A binder for this site on the DUF2513 domain-containing protein faces a mixed chemical problem. The site is largely helical, and its leucines, valine and aromatic rings lie among aspartates, arginines and lysines. Covering the hydrophobic groups is favourable, but taking water from the neighbouring charges is costly unless they receive polar partners.

Target sequence: MKLQHDCVRDLLLTIEEELPLGKYFSTGSIHEKMQQYSKEDIFYTALKLLEAGYIDATEIKSIGLNDLKIKSLTYFGHLFLDNIRDDRIWVETKSAASKLSGVSLTVLAELASSYVKRKLGLV

Starting nanobody: EVQLVESGGGLVQPGRSLTLSCAASGFTGGILAGGWYRQAPGKQRELVAAILRIGTEYADSVKGRFTISRDNAKNSIYLQMNSLRPEDTALYYCAALERGSPDLYWGQGTQVTVSS

The two are predicted to dock like this:
């Protein structure tokens, strides 16, 4: 299953914008907001964000249904989103990622952070 | 309208301290990252210190003497300058990135002069 980078950003934005404190989203409710992606892509993206520590969520495993009860962005999820929120930074991040084979969330986050550092003259 | 306004510059004796302040108005999304830069006469502008959401970076010439900090509630960035030396004499500029915008905004600068 390939990680869809635009789904990563869109999912983080949707959680930030629309998930109130103390409420939960399922992948089904996320899919209603993000119909350009399959439920399978949304689930996979959310699972990777959970594994990376960018979201807080509980896995729901039952016969014929794999789902997540998405609770919030974590501290690190907010930091990552802040770097990729801007469309121009996001385009540059994706451009850099396209030059590499197999880009994990960690590499994606480092590429975004490097762009912000370049704007300040650090690298 | 977005503005960065520096303050706190002045004339000080070597070995003394100053605190520079930079207030960002019109940053509705808050400060993503920012920094202090300086330009001495006849020299290129150089990065002095930078502050990110996590972490700070310093030019080697100021490490241990200068500290950058931020107050997100006030949309402000600060530079504490200790143990000032004559070579720290420069026009000091604040610059910052707003969350959700790629534009780096610059202040007008505040003069720091370190002289006996």

All structures and outcomes here are computed predictions, untested by experiment. Residues are numbered sequentially along each chain, not by an antibody scheme. Each mutant is made from, and compared with, the best nanobody so far, called the current lead.

## Mutant 1: R99Y

With R99Y in CDR3, the nanobody is predicted to bind more weakly, so the starting design remains the current lead. R99 forms a salt bridge with target D82, although it also lies near the like charge of target R85. Tyrosine cannot make that bridge, which may explain the loss, but the mutant cannot be placed reliably.

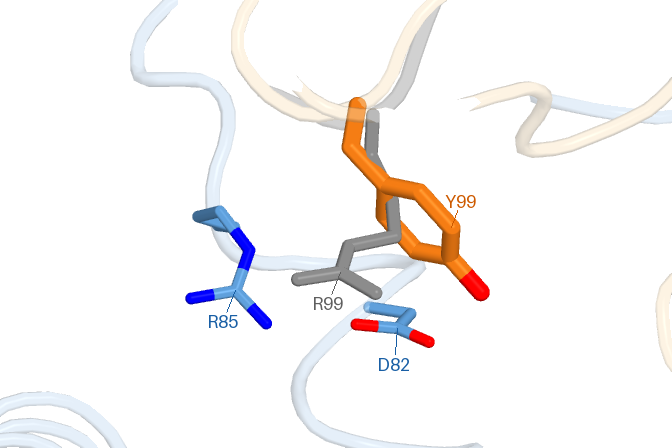
R99Y is laid onto the earlier design's pose near target D82 and R85, with the old side chain gray, the new one orange and target residues blue. Only one of the repeated predictions is pictured each time, with dashes for its possible hydrogen bonds; the text goes by what most predictions agree on, which may be fewer bonds.

## Mutant 2: A50W and I54V

Combining A50W and I54V in CDR2 has a negative predicted effect, and neither is kept. A50 rests against target L122, and I54 against target Y75 and L79. Tryptophan could crowd the first contact and the shorter valine loosen the second, but the pose is uncertain and their effects cannot be separated.

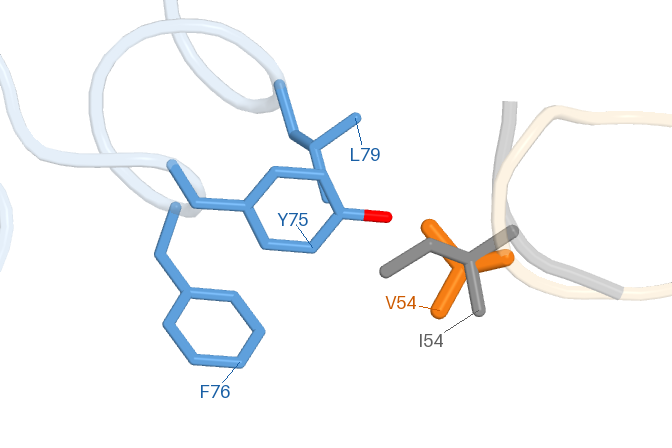
I54V is laid onto the earlier design's pose beside target Y75, F76 and L79.

## Mutant 3: P102A

Computed binding goes up sharply with P102A in CDR3, and this mutant becomes the current lead. Proline lies against target D86 and R88, with a backbone hydrogen bond to target K119. Alanine keeps that bond, adds one to target D86, and touches target R88 and I89. Unlike proline, it has a backbone NH and more conformational freedom, which probably helps the loop settle. Binder L97 meanwhile loses contact with target L120.

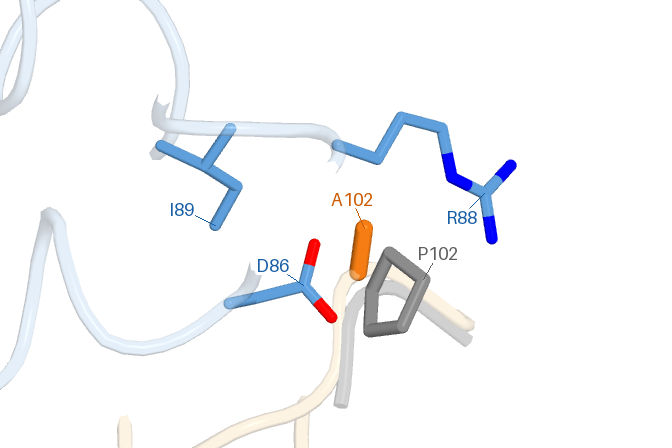
P102A is shown with target D86, R88 and I89.

## Mutant 4: L104G

The CDR3 substitution L104G has a strongly negative predicted effect and is dropped. L104 only grazes target K119 and L120, and the mutant has no dependable pose. Such light contacts hardly explain the loss; leucine may instead support the loop's shape.

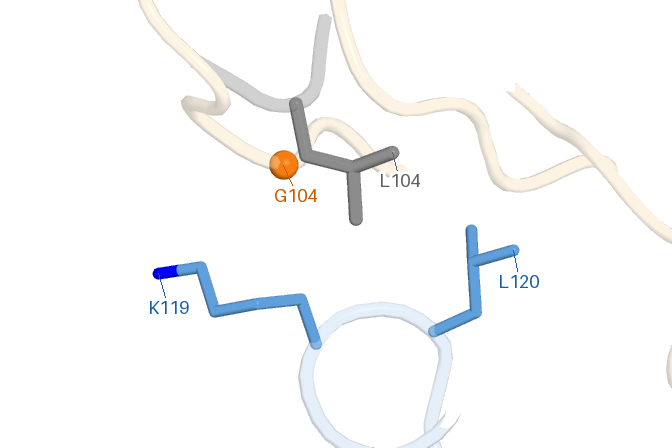
L104G is shown with target K119 and L120.

## Mutant 5: L32K

With L32K in CDR1, computed binding goes down steeply, so leucine stays. L32 sits against target D82 and V116. Although lysine could in principle pair with the aspartate, no reliable arrangement emerges. Burying a charge beside the valine may cost too much.

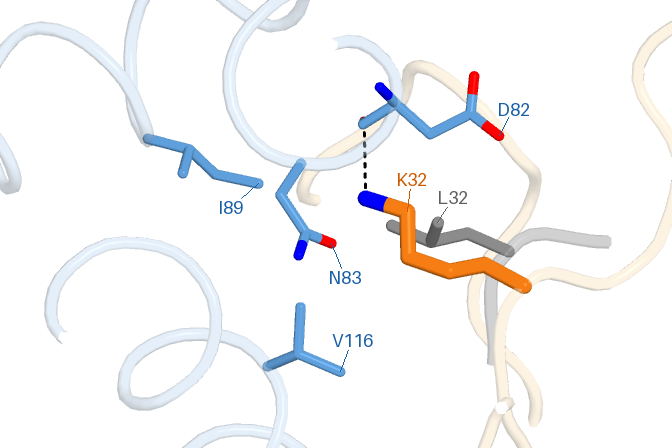
L32K is shown with target D82, N83, I89 and V116.

## Mutant 6: G100H

The G100H mutant, altered in CDR3, is predicted to bind far more weakly and is set aside. G100 merely brushes target R85 and D86, and the histidine's placement is unresolved. The loop may need glycine's small size or unusual backbone angles.

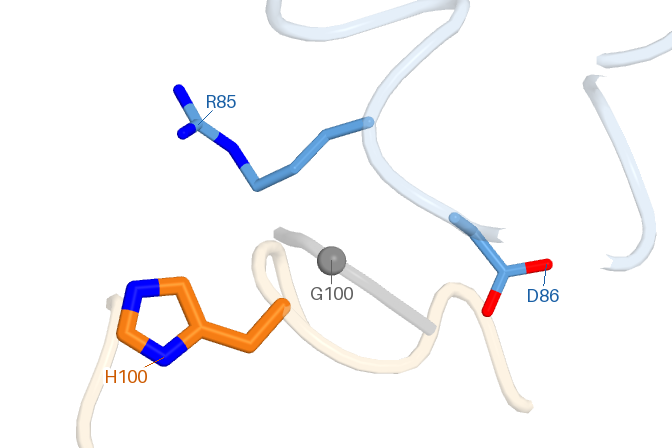
G100H is shown with target R85 and D86.

## Mutant 7: A50Y and S101T

For A50Y in CDR2 with S101T in CDR3, the predicted effect is strongly negative, and both are discarded. A50 contacts target L122, while S101 skims target D86 and I89. As with tryptophan, an aromatic ring at binder position 50 accompanies an uncertain pose. This suggests limited room, although neither mutant isolates that position.

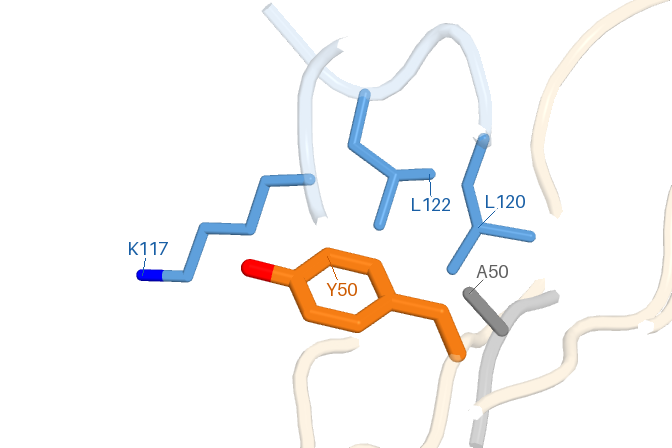
A50Y is shown with target K117, L120 and L122.

## Mutant 8: G34Y

G34Y in CDR1 sends computed binding far down and is not retained. Glycine lies just within reach of target L120, whereas tyrosine finds no stable partner on the target. Binder L32 loses its contact with target D82, binder R99 its salt bridge to that residue, and binder A50 its contact with target L122. These scattered losses suggest that the ring shifts the wider interface.

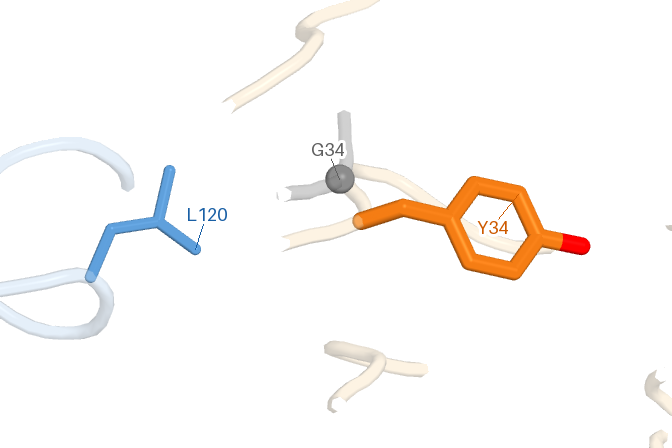
G34Y is shown with target L120.

## Mutant 9: R53Q and L97M

Carrying R53Q in CDR2 and L97M in CDR3, the nanobody is predicted to bind more tightly, and both enter the current lead. Glutamine gives up arginine's salt bridge to target D82 but stays against target L79, hydrogen bonding to its backbone and to target N83. Methionine keeps leucine's contact with target K119 and also reaches target V116. Elsewhere, binder L52 gains target L122, and binder A33 loses target L120. The amide's hydrogen bonds, methionine's flexible reach, or both could account for the gain.

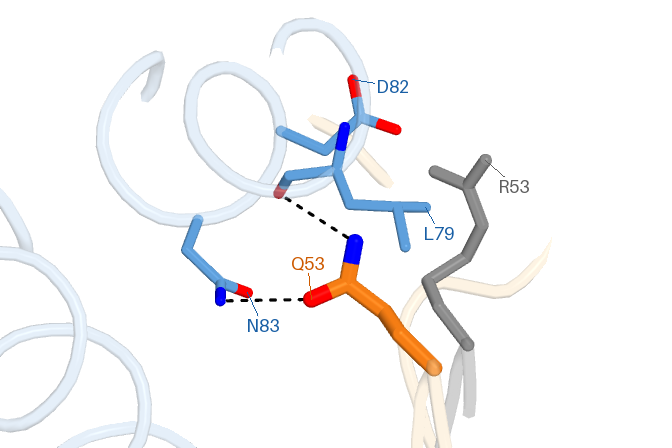
R53Q is shown with target L79, D82 and N83.

## Mutant 10: I54L

I54L in CDR2 leaves computed binding about level, and isoleucine is retained. Both isomers lie against target L79, so this contact seems indifferent to where the side chain branches.

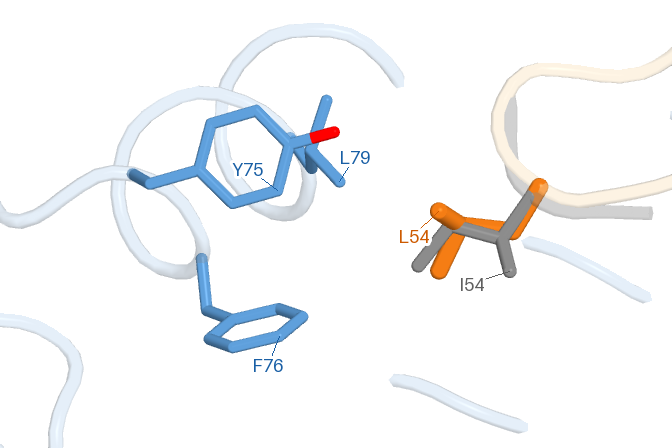
I54L is shown with target Y75, F76 and L79.

## Mutant 11: R99H and A102Y

When R99H and A102Y are combined in CDR3, computed binding goes down markedly, and the pair is rejected. Histidine still touches target D82 but lacks the salt bridge. Tyrosine keeps contact with target R88 while losing target I89 and the backbone hydrogen bonds to target D86 and K119. Binder M97 also leaves target V116. Either the lost charge or the added bulk could be responsible.

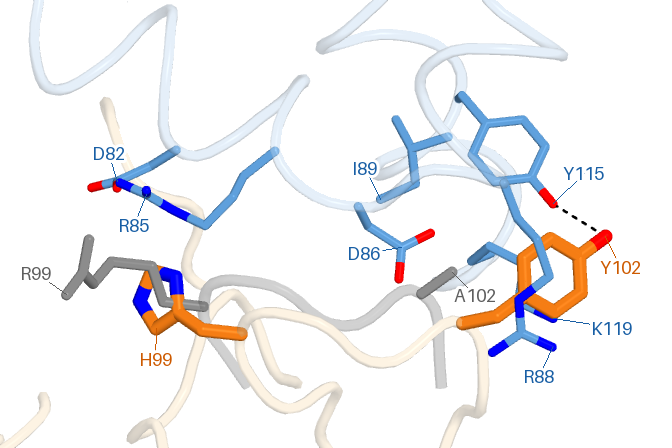
A102Y and R99H are shown with target D82, R85, D86, R88, I89, Y115 and K119.

## Mutant 12: G100R

The predicted effect of G100R in CDR3 is strongly negative, so glycine remains. G100 lightly touches target D82, R85 and D86; arginine grazes only the last, forming no salt bridge. Binder M97 and A102 gain contacts with target L120 and D86 respectively, but hydrogen bonds disappear between binder Q53 and target L79 and between binder A102 and target K119. Since histidine also fares poorly, the loop probably depends on glycine's geometry.

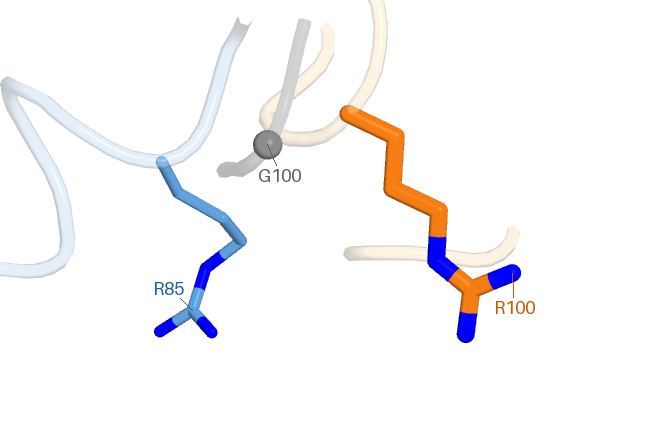
G100R is shown with target R85.

## Mutant 13: E98V

With E98V in CDR3, computed binding goes up, and the substitution joins the current lead. Neither side chain makes a lasting target contact. Binder R99 no longer lies close to target R85, while binder A102 loses its backbone hydrogen bond to target K119. Relief of repulsion between the arginines may contribute, but the contacts offer no direct explanation.

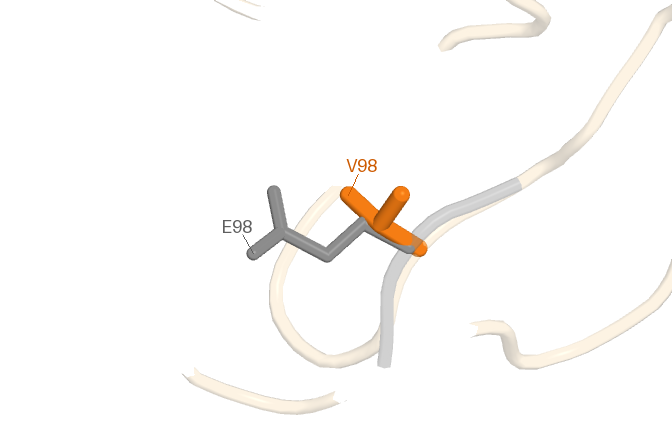
E98V is shown with no target residue close enough to draw.

## Mutant 14: G29S and M97L

The mutant bearing G29S in CDR1 and M97L in CDR3 is predicted to bind more weakly and is not carried forward. Binder position 29 has no consistent target contact in either form, and leucine, like methionine, touches target V116 and K119. Binder A102 regains its hydrogen bond to target K119 but loses a contact with target Y115. These shifts do not reveal which substitution is responsible.

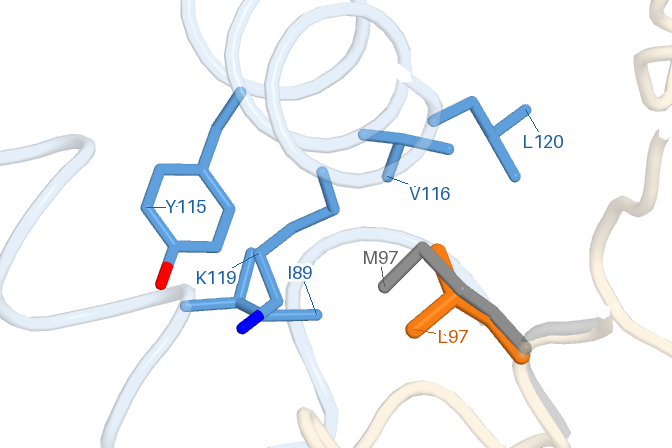
M97L is shown with target I89, Y115, V116, K119 and L120.

## Mutant 15: I54L

Repeated in the presence of binder V98, I54L has an essentially neutral predicted effect, leaving the current lead unchanged. Leucine again preserves the contact with target L79, consistent with its similar size and hydrophobicity.

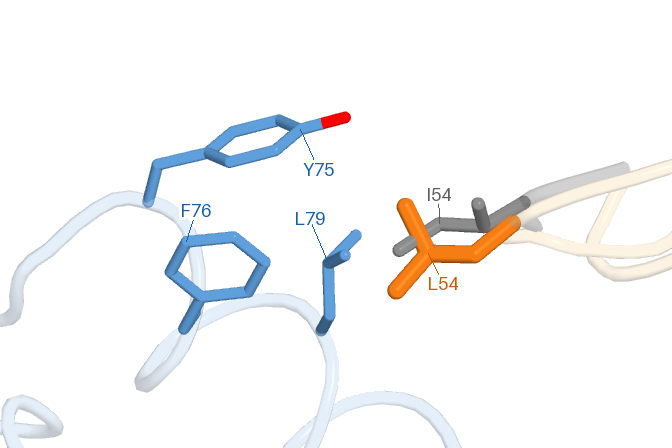
I54L is shown beside target Y75, F76 and L79.

## Mutant 16: Q53P

With Q53P in CDR2, the nanobody is predicted to bind much more weakly, and glutamine is kept. Its hydrogen bonds to the target's L79 backbone and N83 give way to glancing contacts with target Y75, L79 and N83. Proline lacks the side-chain amide and restricts the backbone, and both properties may matter.

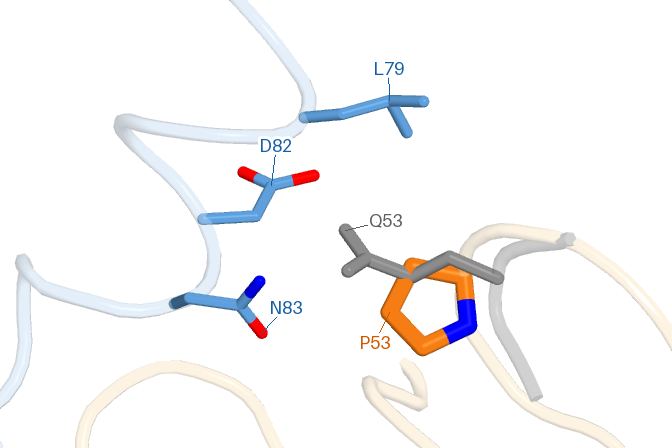
Q53P is shown with target L79, D82 and N83.

## What the target wants from a binder

The best design carries R53Q, L97M, E98V and P102A. It is predicted to bind far more tightly than the starting nanobody, with a confidently modelled interface.

Final sequence: EVQLVESGGGLVQPGRSLTLSCAASGFTGGILAGGWYRQAPGKQRELVAAILQIGTEYADSVKGRFTISRDNAKNSIYLQMNSLRPEDTALYYCAAMVRGSADLYWGQGTQVTVSS

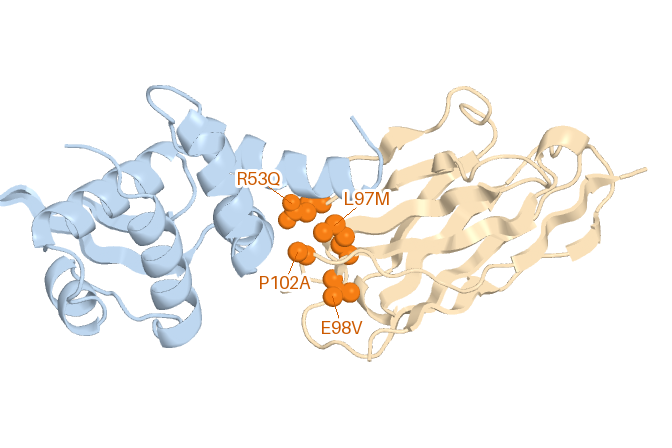
The final complex is shown with the target pale blue, the binder pale orange and side chains that differ from the start as orange spheres.

The predictions favor mostly hydrophobic cover for the target stretch from V116 to L122. Binder L47, A50, L52 and E57 gather around target L122, binder Y37 hydrogen bonds to the backbone of target L120, and binder M97 lies against target V116 and K119. At target L79, either isoleucine or leucine serves in binder position 54.

On the polar side, they favor salt bridges from binder R99 to target D82 and from binder D103 to target R88, with nonpolar L32 of the binder beside the former. Binder Q53 supplies hydrogen bonds to target L79 and N83, although its advantage over arginine is seen only together with L97M.

The clearest single predicted gain comes from alanine in place of proline at binder position 102, which ends up against target R88, I89 and Y115. In the same loop, valine is preferred to glutamate at 98, and G100 and L104 are worth keeping despite their scant contacts. In the binder, the predictions argue against lysine at 32, proline at 53 and a large ring at 34, and, less certainly because they appear only in double mutants, against aromatic residues at 50 and 102.